# A two-helix minibinder against a DUF411 protein

Our starting design was a 63-residue minibinder, modeled with both of its helices lying against a DUF411 domain-containing protein from Acetobacteraceae.

The target: MPHLSRRHALALVPAIAASAVFPTRARAAGTALQVLRSPGCGCCEGWAEHLRAAGFSVTVRDSVDLDADRRAAGVPDDLAGCHTGLTADGRFVVEGHVPAFAVRRFLDAPGTWRGIAVPDMPIGSPGMEVPGTAPRPYTVYVFAADGRSEAFVRARGDRPA

The starting design: DDYYYDSYREMKEIFYRYMKYLKKMKGLSKEEKRRKYERMRNIFKSFMEWYRRKMRMRRRRRR

Predicted starting complex, target first:
Amino acid sequence: MPHLSRRHALALVPAIAASAVFPTRARAAGTALQVLRSPGCGCCEGWAEHLRAAGFSVTVRDSVDLDADRRAAGVPDDLAGCHTGLTADGRFVVEGHVPAFAVRRFLDAPGTWRGIAVPDMPIGSPGMEVPGTAPRPYTVYVFAADGRSEAFVRARGDRPA
Amino acid sequence: DDYYYDSYREMKEIFYRYMKYLKKMKGLSKEEKRRKYERMRNIFKSFMEWYRRKMRMRRRRRR
Repeated sequence: MPHLSRRHALALVPAIAASAVFPTRARAAGTALQVLRSPGCGCCEGWAEHLRAAGFSVTVRDSVDLDADRRAAGVPDDLAGCHTGLTADGRFVVEGHVPAFAVRRFLDAPGTWRGIAVPDMPIGSPGMEVPGTAPRPYTVYVFAADGRSEAFVRARGDRPA
Repeated sequence: DDYYYDSYREMKEIFYRYMKYLKKMKGLSKEEKRRKYERMRNIFKSFMEWYRRKMRMRRRRRR
């Protein structure tokens, strides 16, 4: 007569969820941007060249109504630049003459931000280089889908200030 | 309030100074000078278009 049924040893092996944090090795090298510009905007090509030299894949298209496209991308009016870039998956916006180091830093850890922006056209920023004129310092901003923004990093030319 | 107008004036001054610089520059072929002129002209045109749009947007808003 088998005599044993007891509840003394439930071997509870906790399931270890292996939270493997995989670094995104393809982040900068192959990150694709689609850039909308006003027809005839030449400074955005210099900016696109700068990003391509840093390993980004950049396609530039003319926009019929850049103000509308910019607004639809969620760029606050106060942060508007001269061209509007989107990552290929549409998740992130790169507005204006953002230096490649800042784009890379943002995309590596975007948090809940919608995008990164350089308002206006700061002299010496990528695509705005003028020989014989010193580059001006400027602020790179991040912004949320609801329009909130904050300073992200300061830059001069194409480098951190 | 005068930020955009100051930027407009500065860009005009930069454009004219660069045009004078380019005229005096030696060691460049005609083609090289043309290319540099066209790049700077395109930057200036792009800036002026951006400036005009900013001014139109500000006029259409209430303060």

The binder's first helix lay along a target loop, with Ile14 against the target's Ile123 and Val130, and Glu10 paired with its Arg136. On the second helix, Ile43, Phe47 and Trp50 covered the target's Met128 and Met121, while Ser46 met its Gly42 and Cys43.

Every structure here was predicted, and each mutation's effect was inferred from how a model judged the interface, with nothing measured.

## Leucine in place of Ile14

For this variant, the predicted strength of binding held steady. Leucine kept isoleucine's contact with the target's Ile123 and traded Val130 for Thr133. The two side chains are equally large and similarly greasy, so this looked like an even exchange. We stayed with the starting design.

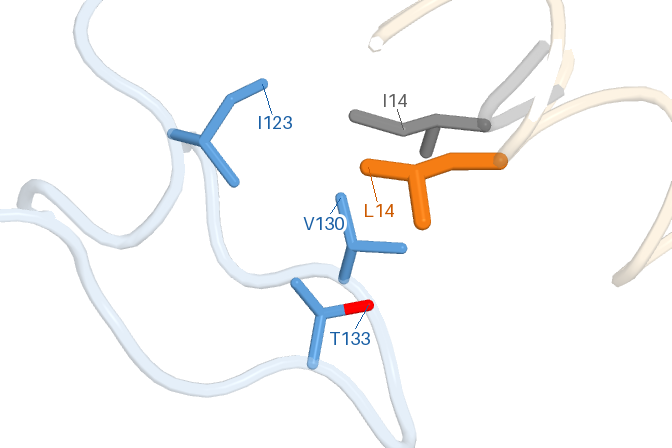
Leucine in place of Ile14 near Ile123, Val130 and Thr133, with the old side chain gray, the new one orange and target residues blue. Dashes in these pictures mark polar contacts in a single prediction; a bond that most other predictions lack is treated as absent in the text.

## Lysine in place of Glu10, glutamate in place of Arg61

Once these mutations were made, the binder was predicted to grip more loosely than the best design so far. Glu10 had touched the target's Ile123 and formed a salt bridge with its Arg136, while Arg61 had grazed its Asp77 and Asp78. The model could not place the variant reliably. Each reversal would bring like charges together, so either could have been responsible.

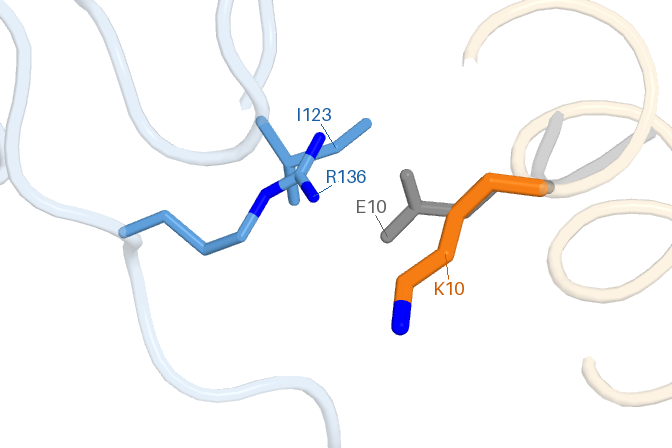
Lysine in place of Glu10, with the target's Ile123 and Arg136.

## Arginine in place of Ile14, alanine in place of Arg39

The short version for this pair: likely no change in binding. Arg14 gave up the target's Val130 but lay against its Ile123 and Thr133, hydrogen bonding to the threonine. Arginine's hydrocarbon stem can stand in for a greasy side chain. Ala39 lost the salt bridge to the target's Glu129, and the binder's Met11 picked up Ile123. Gains and losses may have canceled, and we kept neither mutation.

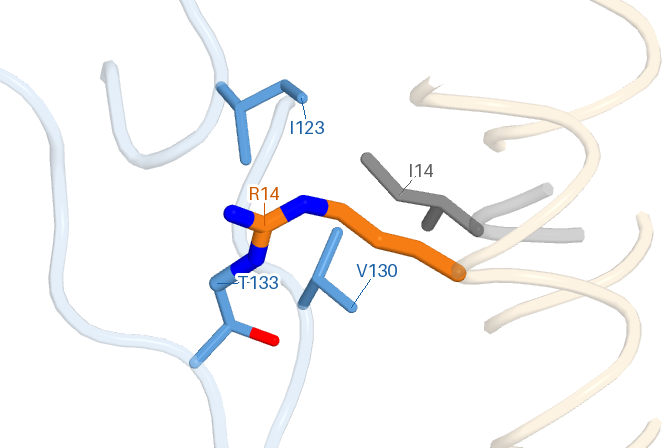
Arginine in place of Ile14, with the target's Ile123, Val130 and Thr133.

## Serine in place of Ile43

From what the model said, this mutation likely diminished binding. Isoleucine had rested on the target's Met128, and with serine the binder had no dependable placement. This was a lone mutation, so we could pin the loss on it. A small polar side chain probably left that methionine poorly covered.

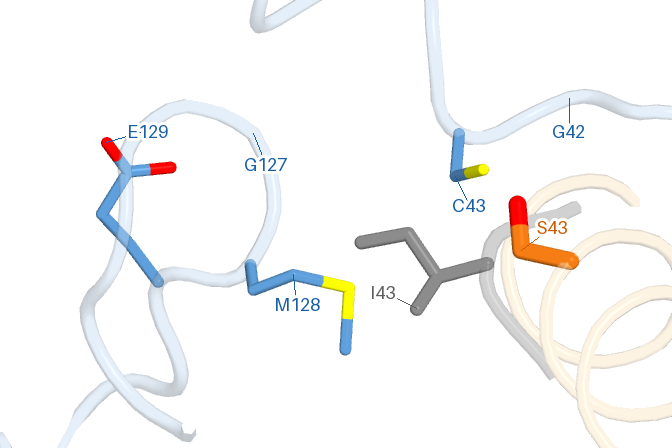
Serine in place of Ile43, with target residues including Cys43 and Met128.

## Methionine in place of Ser46, asparagine in place of Lys54

The modeled complex suggested that this pair loosened binding. Ser46 had touched the target's Cys43 and hydrogen bonded to its Gly42 backbone. Lys54 had hovered by the target's Asp77, Asp78, Ala80 and Asp120. The new arrangement was uncertain, but methionine lacks serine's hydroxyl, and asparagine removes a positive charge from acidic surroundings. Either might have hurt.

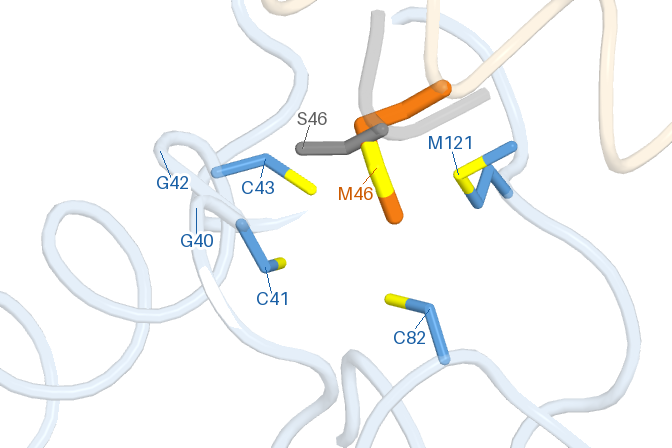
Methionine in place of Ser46, with target residues including Cys41, Gly42 and Cys43.

## Lysine in place of Tyr3, aspartate in place of Ser46

For this variant, the predicted strength of binding grew. Tyr3 had hydrogen bonded to the target's Asp120, whereas lysine found no lasting partner. Asp46 extended serine's contacts, touching the target's Cys41 and Cys43 and hydrogen bonding to the backbone of Gly42 and Cys43. Those last residues begin a helix, where exposed backbone amides typically welcome a carboxylate. Elsewhere, the binder's Met11 reached Ile123 and its Ile14 reached Thr133.

Aspartate offered an appealing explanation, though it was never tested alone. We carried both mutations forward.

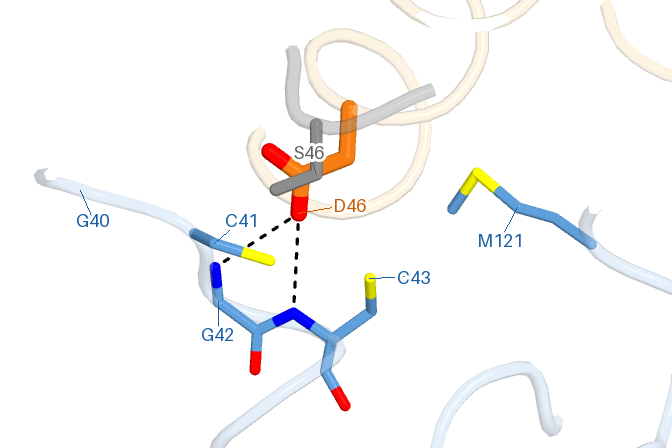
Aspartate in place of Ser46, with target residues including Cys41, Gly42 and Cys43.

## Isoleucine in place of Glu10, threonine in place of Asn42

With these mutations made, the binder was expected to grip far more loosely than the best design so far. The model settled on no clear arrangement. The binder's Asn42 had lacked a regular partner, so suspicion fell on losing Glu10's salt bridge to the target's Arg136, which isoleucine cannot form. Still, threonine could also have unsettled the binder's helix.

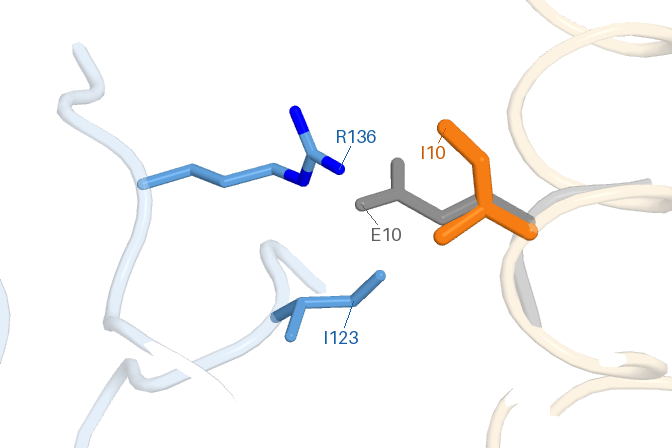
Isoleucine in place of Glu10, with the target's Ile123 and Arg136.

## Methionine in place of Ile14, glutamine in place of Arg53

The short version here: likely much worse binding. Ile14 had been touching the target's Ile123, Val130 and Thr133. Arg53 had formed a salt bridge with its Asp67, despite sitting near its positively charged Arg70. The variant's contacts could not be trusted. Since position 14 had tolerated leucine and arginine, the lost charge at 53 seemed the likelier cause.

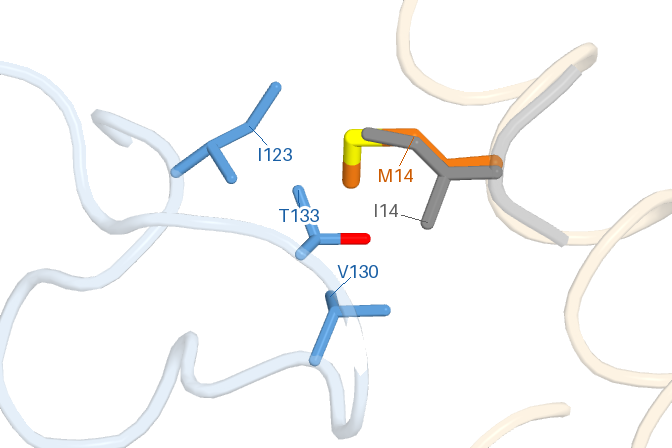
Methionine in place of Ile14, with the target's Ile123, Val130 and Thr133.

## Glycine in place of Lys45, aspartate in place of Lys54

According to the model, this pair likely diminished binding sharply. Lys45 had only brushed the target's Gly40, but Lys54 had by now formed a salt bridge with its Asp120. No convincing complex emerged. Aspartate would face an acidic patch, and glycine tends to destabilize helices, so both were plausible culprits.

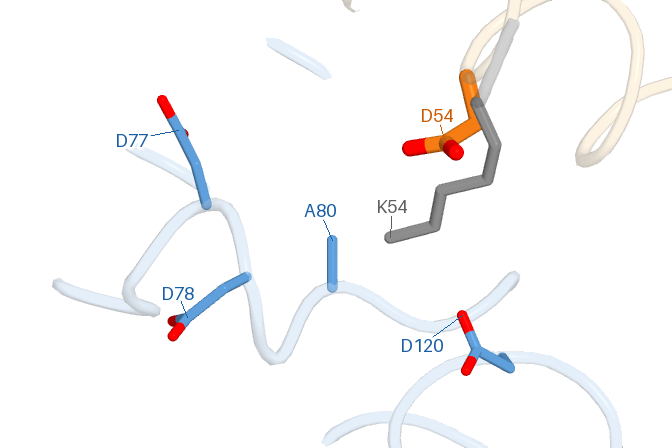
Aspartate in place of Lys54, overlaid on the earlier design's pose, with the target's Asp77, Asp78, Ala80 and Asp120.

## Tyrosine in place of Phe47, alanine in place of Arg53

The modeled complex pointed to looser binding than in the best design so far. Tyrosine lay on the target's Met121, just as phenylalanine had, while Ala53 lost the salt bridge to its Asp67. That loss was the visible change, although an added hydroxyl beside a methionine might also have carried a cost.

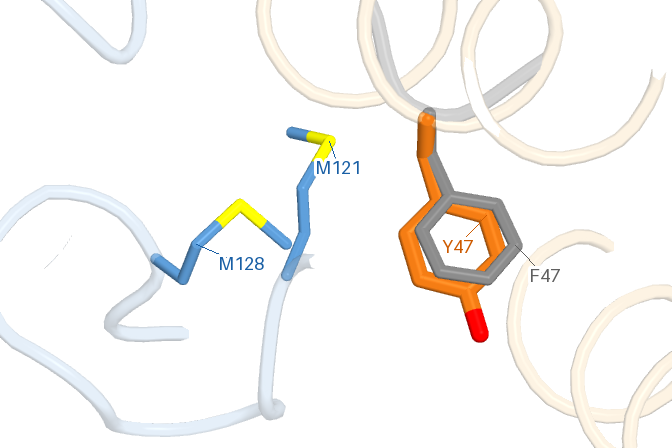
Tyrosine in place of Phe47, with the target's Met121 and Met128.

## Threonine in place of Ile14, arginine in place of Tyr21

For this variant, the computed strength of binding rose. Threonine, branched like isoleucine but smaller, still touched the target's Ile123, Val130 and Thr133. Tyr21 had made no consistent contact, whereas the long arginine donated a hydrogen bond to the target's Pro131 backbone.

The binder's Tyr18 also reached Val130, and its Trp50 and Arg53 hydrogen bonded to the backbone of the target's Pro119 and Gly81, respectively. Lys54 lost its bridge to Asp120. With changes this widespread, neither mutation could claim the credit, and both joined the best design so far.

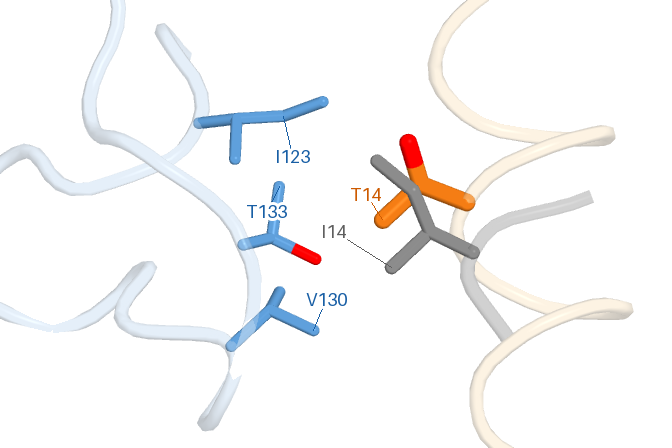
Threonine in place of Ile14, with the target's Ile123, Val130 and Thr133.

## Glutamate in place of Thr14, valine in place of Arg53

Once this pair was in, the predicted grip became far looser. The model could no longer position the binder with confidence. Glutamate would put a negative charge where threonine had met the target's Ile123, Val130 and Thr133, a largely nonpolar patch. Valine could not reproduce Arg53's hydrogen bond to the target's Gly81 backbone, and it suits helices less well. We could not separate these effects.

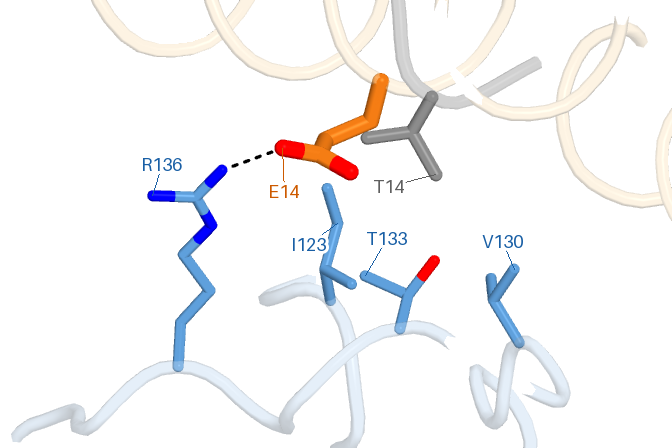
Glutamate in place of Thr14, with the target's Ile123, Val130, Thr133 and Arg136.

## Lysine in place of Met11

The short version for this mutation: likely better binding. Methionine had rested on the target's Ile123 and Met128. Lysine kept Ile123, formed a salt bridge with the target's Asp120 and hydrogen bonded to its Met121 backbone. It apparently suited this mixed surface by offering both a greasy stem and a charged tip.

Nearby, the binder's Ser7 gained a hydrogen bond to Asp120, Phe15 reached Val130, and Arg39 bonded to the Glu129 backbone. Glu10 left Ile123, and the recent backbone bonds from Trp50 and Arg53 disappeared. One mutation accounted for the net gain, and we carried it forward.

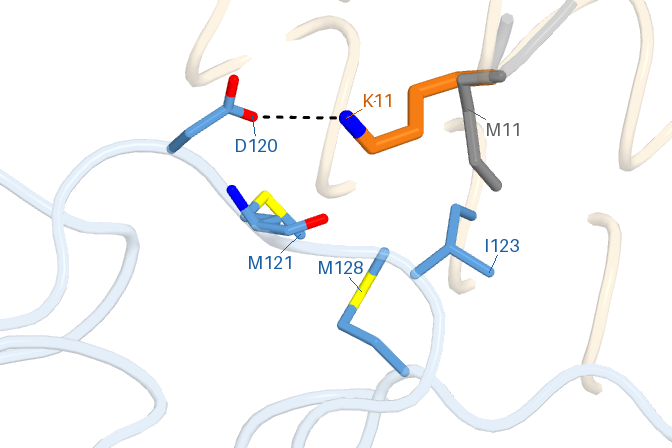
Lysine in place of Met11, with the target's Asp120, Met121, Ile123 and Met128.

## Leucine in place of Asp6

From what the model said, this mutation likely weakened binding. Neither side chain made sustained contact with the target, so the contacts did not explain the result. We kept aspartate.

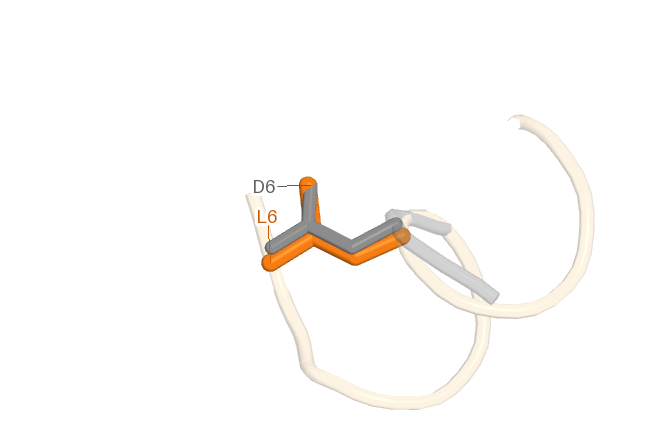
Leucine in place of Asp6, with no target residue close enough to be drawn.

## Glutamine in place of Met40

The modeled complex suggested that binding was essentially unchanged. Glutamine preserved methionine's contact with the target's Val130, and its amide added a hydrogen bond to the Glu129 backbone. The binder's Arg21, Trp50 and Lys54 also gained hydrogen bonds, but Arg39 lost its own to that backbone, and Phe15 left Val130. This looked like a reshuffling with no net benefit, and methionine stayed.

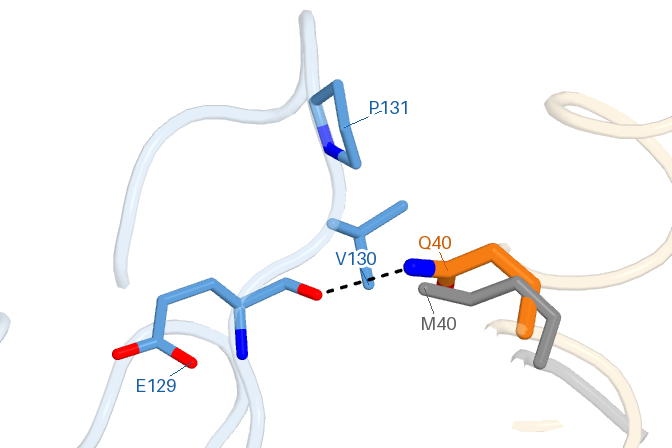
Glutamine in place of Met40, with the target's Glu129, Val130 and Pro131.

## Isoleucine in place of Phe47, aspartate in place of Glu49

For this variant, the predicted strength of binding shrank. Ile47 retained the target's Met121 and added its Met128, while Asp49 lost glutamate's faint contact with its Ser38. The binder also shifted. Glu10 and Lys11 gained nonpolar contacts, but Met40 left the target's Val130, Ile43 left its Met128, and Arg39 lost its backbone bond to Glu129. Perhaps the aromatic ring had helped seat the second helix, although aspartate could also have disturbed it.

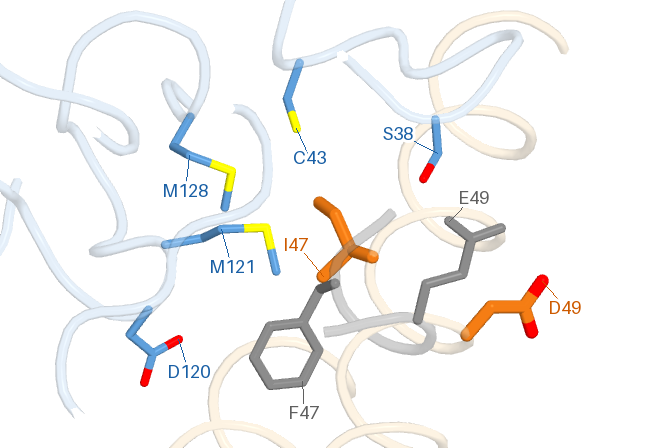
Isoleucine in place of Phe47 and aspartate in place of Glu49, with target residues including Ser38, Met121 and Met128.

## What this target wanted

The best design overall carried lysine in place of Tyr3 and of Met11, threonine in place of Ile14, arginine in place of Tyr21, and aspartate in place of Ser46. Its interface was modeled with confidence, and its predicted binding was far better than the starting design's.

The final design: DDKYYDSYREKKETFYRYMKRLKKMKGLSKEEKRRKYERMRNIFKDFMEWYRRKMRMRRRRRR

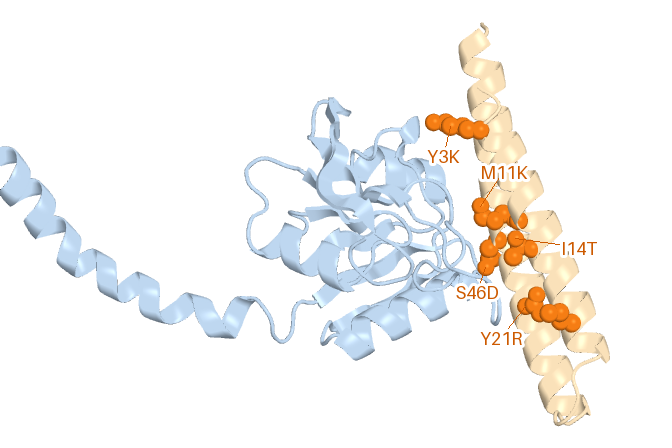
The final complex, with the target pale blue, the binder pale orange and side chains that differ from the start as orange spheres.

The predictions favored nonpolar cover for the target's Met121 and Met128, supplied by the binder's Ile43, Phe47 and Trp50. Threonine at 14, alongside Phe15 and Tyr18, covered the patch around the target's Ile123 and Val130, though position 14 accepted several chemistries.

Around that core, they favored matched charges: lysine at 11 for the target's Asp120, glutamate at 10 for its Arg136, and arginine at 53 for its Asp67. They also favored side chains that bonded to target backbone, with aspartate at 46 for Gly42 and Cys43, and arginine at 21 for Pro131. Of these choices, only Lys11 was shown alone to improve predicted binding.

Finally, the predictions argued against serine at 43 and, for unclear reasons, leucine at 6. Every variant that replaced Glu10, Phe47, Arg53 or Lys54 also fared worse, always alongside a second mutation, so the cautious reading favored keeping that aromatic ring and those charges.